# Nanobody substitutions at a charged and hydrophobic site on ribonuclease VapC

The site on ribonuclease VapC posed a mixed chemical problem: clustered aspartates lay near arginines and exposed helical leucines, so a binder had to accommodate both charges and a nonpolar surface. All structures and binding outcomes were computed, not measured.

Target sequence: MKLLIDTNIFLEVILEQEKVKEAQALLSQVEKHKFFISDYSLHSIGLLLFRRRQHEVFRRFLKDMILEAGVTVIALAAQEMEDIIQAAQQFGLDFDDAYQYAVAADYNLTIVSFDSDFDRTERGRKTPKDLLEG

Starting nanobody: QVQLVESGGGLVQAGGSLRLSCAASGFTFSINKMRWYRQAPGKEREWVAAISSSGRRAYYADSVKGRFTISRDNAKNTVYLQMNSLKPEDTAVYYCNVRLRIEIPLKKDYWGQGTQVTVSA

Predicted starting complex, target first:
Amino acid sequence: MKLLIDTNIFLEVILEQEKVKEAQALLSQVEKHKFFISDYSLHSIGLLLFRRRQHEVFRRFLKDMILEAGVTVIALAAQEMEDIIQAAQQFGLDFDDAYQYAVAADYNLTIVSFDSDFDRTERGRKTPKDLLEG
Amino acid sequence: QVQLVESGGGLVQAGGSLRLSCAASGFTFSINKMRWYRQAPGKEREWVAAISSSGRRAYYADSVKGRFTISRDNAKNTVYLQMNSLKPEDTAVYYCNVRLRIEIPLKKDYWGQGTQVTVSA
């Protein structure tokens, strides 16, 4: 499947949170899925790690996921930024979620996220668990 | 310390009405969206309604559109759910929710203890 991986999935792995095992298991399925990260998610991860002075963690993330594993970075063009506003108003999403929704809609991707706010959208979401027991 | 306290649940006959309240404290209420969720026995918690920080925009699950109305009073730090034309399938524990940004991009959900709504046939 073509999957947009939401920020919280990557952070689950980076920060070794409660669901790290299922997030890792999904992200290892490079033969089954094509993985995408938005520029917004990438910048948000960088911002968090730099604020925590964890530059080496960010370097490793870039190398392992973006350069070595070939997770594709995608973005909205400037003329598509209006879609963020429409998604936010239509579905009651904050900017973060509205951006991810707009990117997924533009590239026709399935959203993978722990954030249940996507459940009120027509695209919905999958969790890593949903995709592992497919 | 974030606190959400739901009230107004009870037993009601099908076709009846209830009004739920959620008193909020421990965060800046007026700038945060508020949400209602519900959980029936043996089912996952499901989203019911959401309201923008100003109260000018409201959003509803398809199963409750036209029957439920979410509102808020920012002076009283309170969010409401008016439930009309209640059906037995509306029987659940109803939870008030806020999601707060801890640190970009990190967010955390806070929940109340819930209030039981039981709709008899």
């Amino acid at each position: 499947m073509k999957l947009l991986i939401d920020t919280n999935i990557f952070l689950e792995v980076i920060l070794e949170q409660e669901k790290v095992k299922e997030a890792q298991a999904l992200l290892s399925q490079v033969e089954k899925h094509k993985f995408f990260i938005s520029d917004y998610s990438l910048h948000s991860i960088g911002l968090l790690l730099f604020r925590r002075r964890q530059h080496e963690v960010f370097r490793r993330f870039l190398k392992d996921m973006i350069l070595e594993a070939g997770v594709t970075v995608i973005a909205l063009a400037a003329q598509e930024m209006e879609d963020i506003i429409q998604a936010a108003q239509q579905f009651g999403l904050d900017f973060d979620d509205a951006y991810q929704y707009a990117v997924a809609a533009d590239y026709n991707l399935t959203i993978v996220s722990f954030d249940s706010d996507f459940d009120r959208t027509e695209r919905g979401r999958k969790t890593p668990k949903d995709l592992l027991e497919g | 310390q974030v606190q959400l306290v739901e009230s107004g649940g009870g037993l009601v006959q099908a076709g009846g009405s209830l009004r739920l309240s959620c008193a909020a404290s421990g965060f800046t209420f007026s700038i945060n969206k508020m949400r209602w969720y519900r959980q029936a026995p043996g089912k996952e918690r499901e989203w019911v309604a959401a309201i923008s920080s100003s109260g000018r925009r409201a959003y509803y699950a398809d199963s409750v559109k036209g029957r439920f109305t979410i509102s808020r009073d920012n002076a009283k730090n309170t969010v409401y759910l008016q439930m009309n034309s209640l059906k037995p399938e509306d029987t659940a524990v109803y939870y008030c929710n806020v999601r707060l940004r801890i640190e970009i991009p990190l967010k955390k959900d806070y929940w109340g203890q819930g209030t039981q709504v039981t709709v008899s046939a």

Numbering is sequential along each chain, not by an antibody scheme. Every substitution was in the nanobody, and the contact partners named belong to VapC. Each mutant was compared with the template, the best design up to that point.

## Arginine in place of Lys108

Arginine at CDR3 position 108 left predicted binding about the same, and the template was kept. Neither side chain held a steady target contact. Elsewhere, the binder's Arg57 gained a hydrogen bond to the Gln89 backbone, without evident benefit.

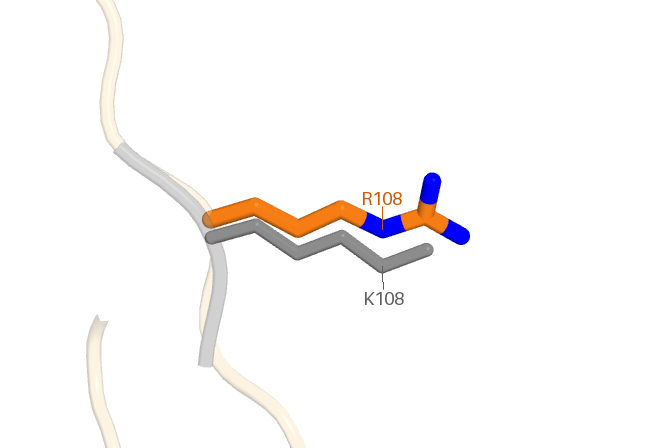
Arginine in place of Lys108, with the old side chain gray and the new one orange; target residues, blue in close-ups, are too distant to appear. Dashes in these pictures mark polar contacts in a single prediction; the text goes by what most predictions agree on, which may be fewer bonds.

## Histidine in place of Tyr59

Predicted binding was weaker with histidine at this CDR2 position, and the mutant was discarded. Tyrosine had hydrogen-bonded to the Gln89 backbone and lain against Gln90, Phe91 and Gly92. The mutant could not be placed reliably, perhaps because the smaller ring covered this patch poorly.

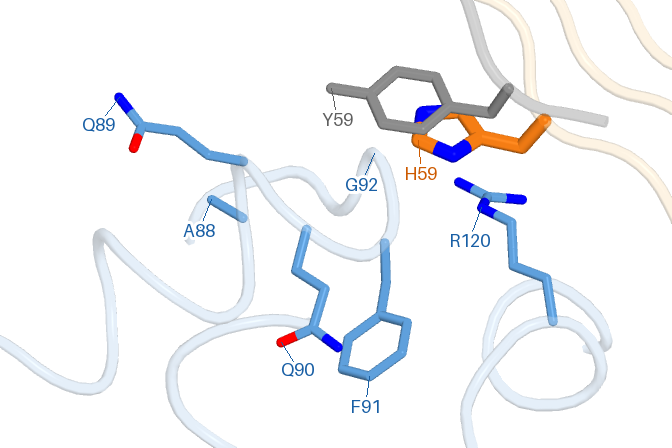
Histidine in place of Tyr59, beside target Gln89, Gln90, Phe91 and Gly92.

## Proline in place of Glu103

Proline at CDR3 position 103 made predicted binding much weaker and was rejected. Glutamate had rested against Leu48 and Arg51 and formed salt bridges with Arg51 and Arg52. No dependable binding geometry emerged; proline removed the charge and may also have strained the loop.

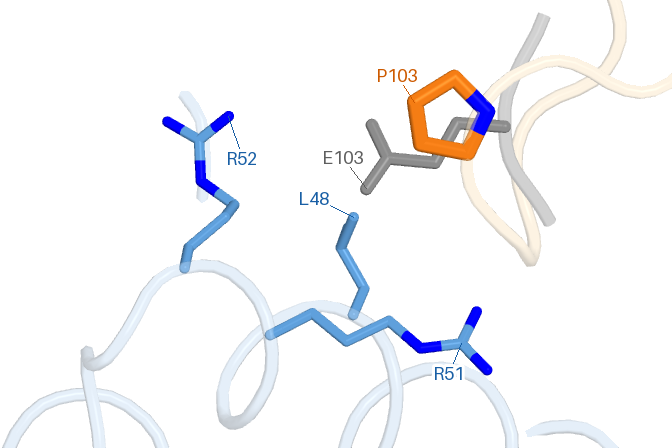
Proline in place of Glu103, near target Leu48, Arg51 and Arg52.

## Phenylalanine in place of Tyr59 and tyrosine in place of Arg99

Together, these substitutions gave far weaker predicted binding and were dropped. Phenylalanine lacked tyrosine's hydroxyl, while tyrosine could not reproduce the salt bridges from CDR3 Arg99 to Asp115 and Asp117. The modelled complex was uncertain, and either substitution could have been responsible.

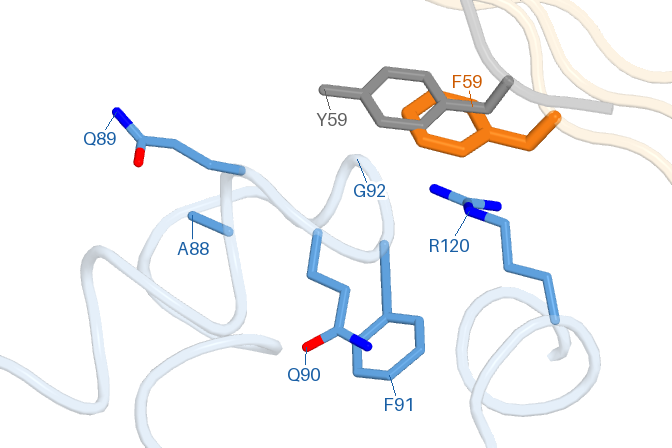
Phenylalanine in place of Tyr59, beside target Gln89, Gln90, Phe91 and Gly92.

## Asparagine in place of Arg101 and phenylalanine in place of Leu106

This CDR3 pair was predicted to bind much more weakly and was set aside. Arg101 had paired with Asp94 and Asp96, and Leu106 had nestled against Leu15 and Leu48. With no reliable placement, lost charge could not be separated from added bulk as the cause.

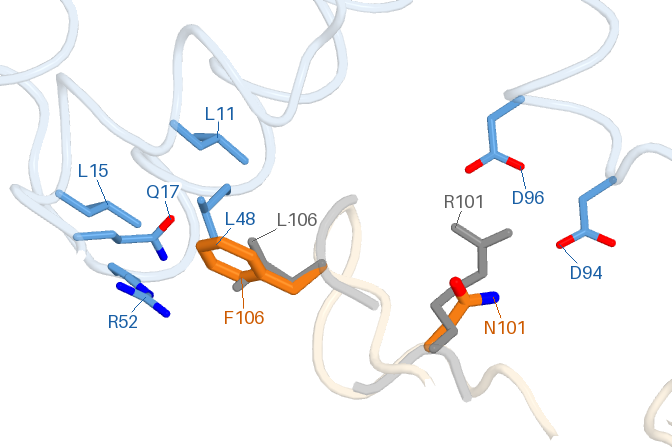
Asparagine in place of Arg101 and phenylalanine in place of Leu106, with target Leu15, Leu48, Asp94 and Asp96.

## Tyrosine in place of Glu103

Tyrosine at position 103 weakened predicted binding, so glutamate stayed. The mutant's position on the target was unresolved, but a neutral ring presumably could not replace the salt bridges to Arg51 and Arg52.

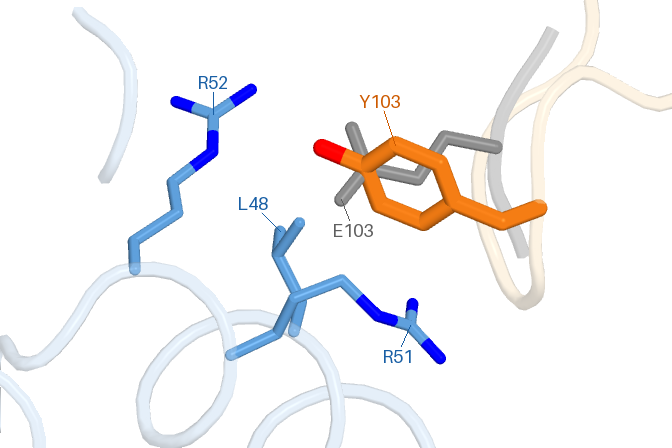
Tyrosine in place of Glu103, near target Leu48, Arg51 and Arg52.

## Aspartate in place of Glu103 and proline in place of Ile104

Predicted binding was essentially unchanged by this CDR3 pair, which was not adopted. Aspartate lost glutamate's packing but kept the salt bridges to Arg51 and Arg52, and proline preserved isoleucine's backbone hydrogen bond to Arg51. The binder's Leu106 also reached Leu11. Charge thus seemed to matter more than length at position 103.

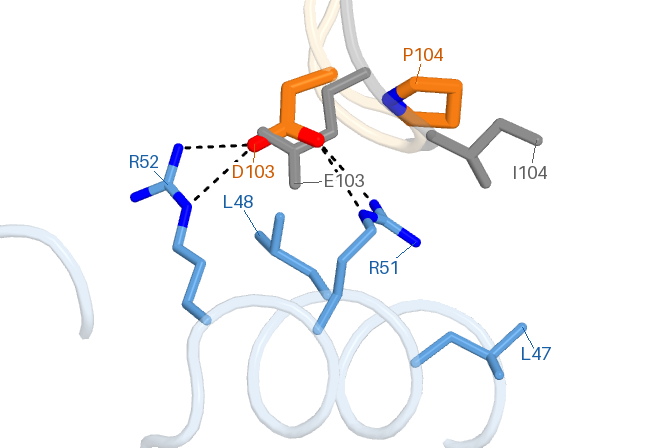
Aspartate in place of Glu103 and proline in place of Ile104, near target Leu47, Leu48, Arg51 and Arg52.

## Tyrosine in place of Pro105

With tyrosine at CDR3 position 105, predicted binding was far weaker, and proline was retained. Proline had fitted among Thr7, Leu11, Ser44 and Leu48. The mutant found no convincing fit, suggesting that this recess was too tight for a large ring.

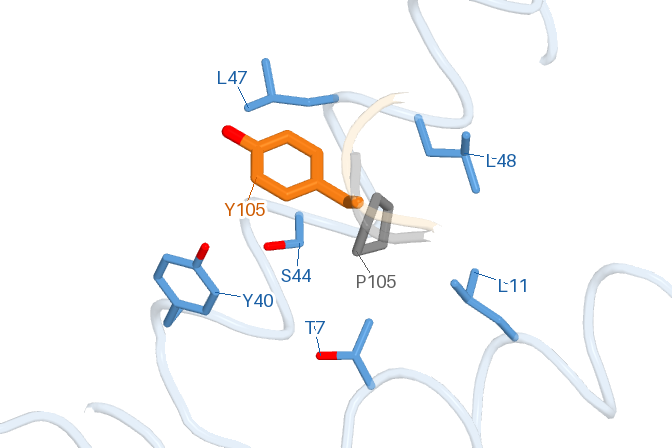
Tyrosine in place of Pro105, among target Thr7, Leu11, Ser44 and Leu48.

## Lysine in place of Arg99

Lysine at position 99 strengthened predicted binding, and this mutant became the template. It kept the salt bridge to Asp115 but not that to Asp117. Elsewhere in the binder, Lys33 gained packing against Gly92, Ala50 against Arg120, and Arg57 a hydrogen bond to the Gln89 backbone, while Ile104 lost its bond to Arg51. The slimmer cation may have let the surfaces settle together more closely.

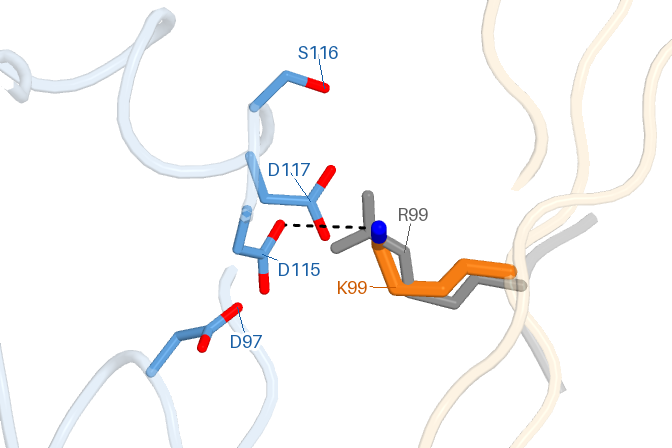
Lysine in place of Arg99, near target Asp115 and Asp117.

## Glycine in place of Arg57

Predicted binding became much weaker with glycine at this CDR2 position, so arginine remained. Its packing and hydrogen bond with Gln89 vanished, as did the binder's Lys33 contact with Gly92. The long side chain probably steadied this edge of the interface.

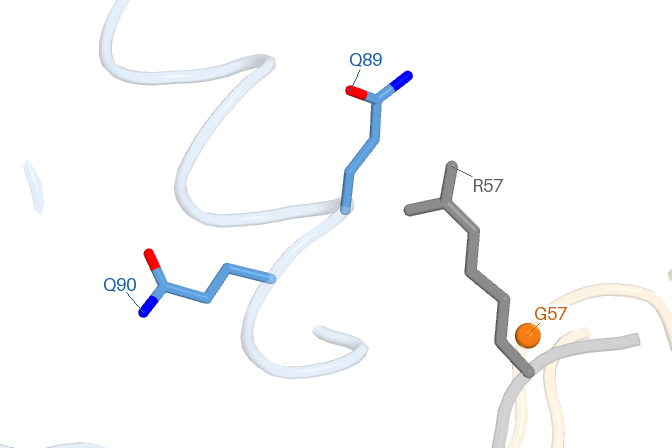
Glycine in place of Arg57, beside target Gln89 and Gln90.

## Valine in place of Arg35

Valine at CDR1 position 35 gave stronger predicted binding and was carried forward. Arginine had paired with Asp117 but sat near the like-charged Arg120, which valine only grazed. The binder's Lys33 took over the Asp117 salt bridge, though its packing against Gly92 and that of Tyr59 against Arg120 were lost. Relief of repulsion plausibly outweighed those losses.

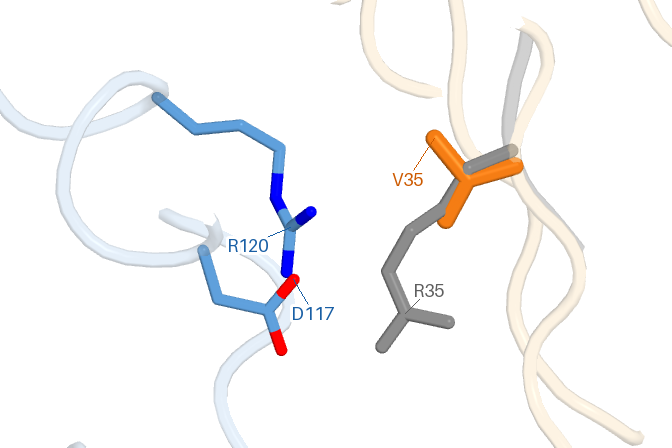
Valine in place of Arg35, near target Asp117 and Arg120.

## Arginine in place of Lys107

The mutant with arginine at CDR3 position 107 had far weaker predicted binding and was rejected. Salt bridges to Asp94 and Asp97 persisted, while Asp115 replaced Asp96 as a partner. That exchange did not explain so large a loss; the broader guanidinium group may have fitted the acidic cluster poorly.

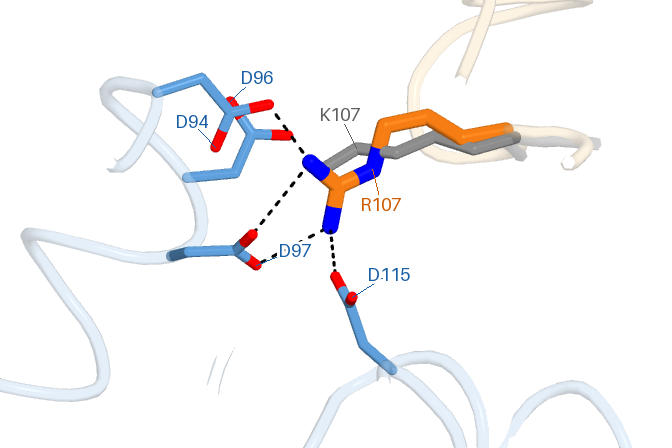
Arginine in place of Lys107, among target Asp94, Asp96, Asp97 and Asp115.

## Leucine in place of Tyr59

Leucine at position 59 made predicted binding weaker and was not kept. It touched Phe91 but gave up Gln90, Gly92 and the hydrogen bond to Gln89, and the binder's Lys107 lost Asp96. Hydrophobicity alone apparently could not match tyrosine's reach and polar tip.

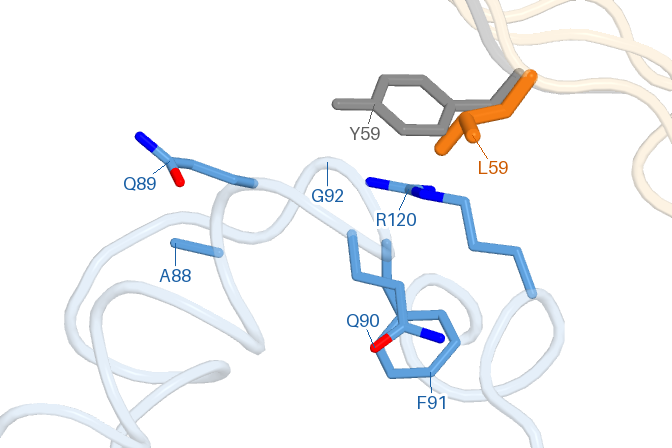
Leucine in place of Tyr59, beside target Gln89, Gln90, Phe91 and Gly92.

## Tyrosine in place of Leu106

Weaker predicted binding followed when tyrosine occupied position 106, leaving the template unchanged. Leucine's contacts with Leu15 and Leu48 gave way to a glancing touch on Gln17. The rigid, polar-tipped ring seemed ill suited to that aliphatic patch.

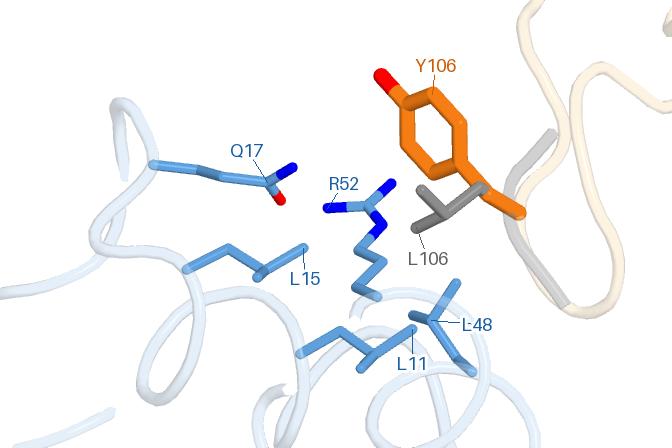
Tyrosine in place of Leu106, near target Leu15, Gln17 and Leu48.

## Phenylalanine in place of Ile104 and methionine in place of Leu106

This pair produced stronger predicted binding and supplied the new template. Whereas isoleucine had only brushed Leu47 and Leu48, phenylalanine lay against Ser44, and its backbone hydrogen-bonded to Arg51. Flexible methionine maintained the contacts with Leu15 and Leu48, although the binder's Lys107 lost Asp96. Fuller packing may explain the gain, but neither substitution was tested alone.

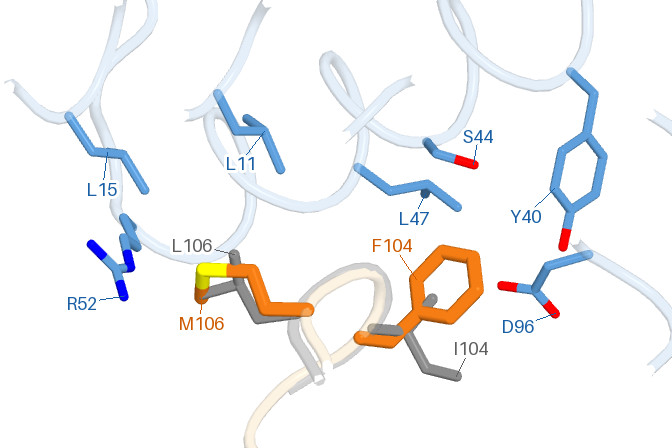
Phenylalanine in place of Ile104 and methionine in place of Leu106, near target Leu11, Leu15, Ser44 and Leu47.

## Methionine in place of Glu103 and glycine in place of Pro105

Predicted binding was much weaker with these substitutions, and both were discarded. Methionine offered no charge to Arg51 and Arg52, and glycine had no ring to fill the recess by Leu11 and Ser44. The complex was poorly defined, and their separate effects remained unknown.

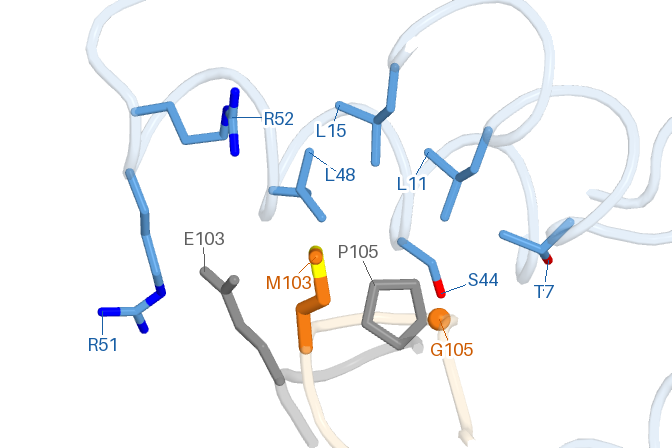
Methionine in place of Glu103 and glycine in place of Pro105, with target Leu11, Ser44, Leu48, Arg51 and Arg52.

## Phenylalanine in place of Glu103

Phenylalanine at position 103 left predicted binding weaker and was not adopted. It still contacted Leu48, but the salt bridges to Arg51 and Arg52 disappeared. The binder's Pro105 also lost Thr7, and Met106 lost Leu48, suggesting that the acid helped seat the whole loop.

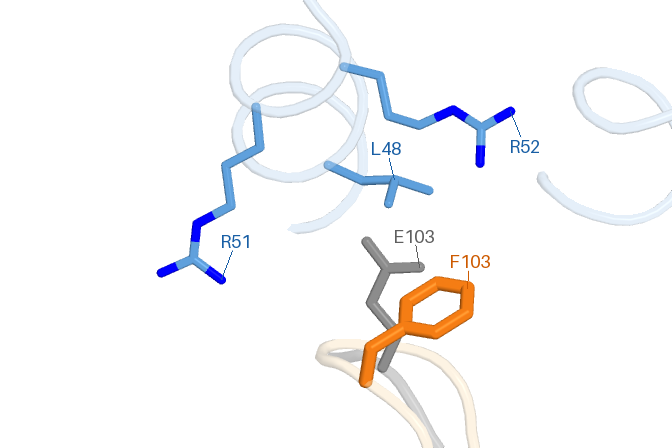
Phenylalanine in place of Glu103, near target Leu48, Arg51 and Arg52.

## What the predictions favored

The best design carried valine in place of Arg35, lysine in place of Arg99, phenylalanine in place of Ile104 and methionine in place of Leu106. Its interface was modelled with confidence, and its predicted binding was far stronger than at the start.

Final nanobody: QVQLVESGGGLVQAGGSLRLSCAASGFTFSINKMVWYRQAPGKEREWVAAISSSGRRAYYADSVKGRFTISRDNAKNTVYLQMNSLKPEDTAVYYCNVKLRIEFPMKKDYWGQGTQVTVSA

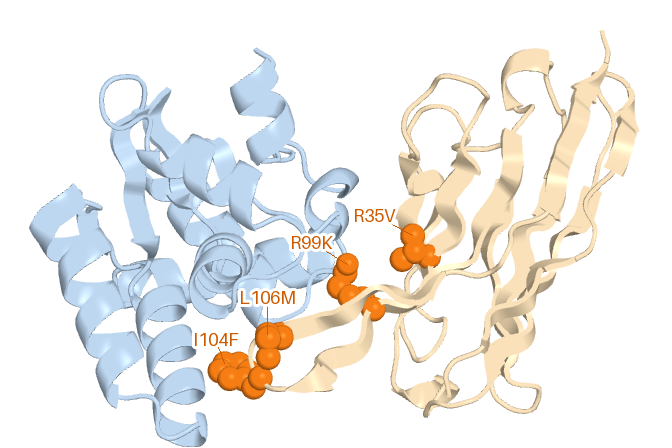
The final complex, with VapC pale blue, the nanobody pale orange and substituted side chains as orange spheres.

The predictions favored a CDR3 that matched both charges. Lys99, Arg101 and Lys107 faced the target's aspartates, with lysine preferred over arginine at 99 and 107, while an acid at 103 met Arg51 and Arg52. Against the target's helices, they favored compact Pro105, flanked by Phe104 and an aliphatic leucine or methionine at 106.

Outside CDR3, they favored Tyr59 and Arg57 around the target's Gln89, and neutral valine at 35, with Lys33 serving Asp117. Framework Tyr37 and Trp47 also contacted the target but were never varied. The features to avoid were a neutral residue at 103, tyrosine at 105 or 106, smaller side chains at 57 or 59, and arginine at 35 beside the target's Arg120.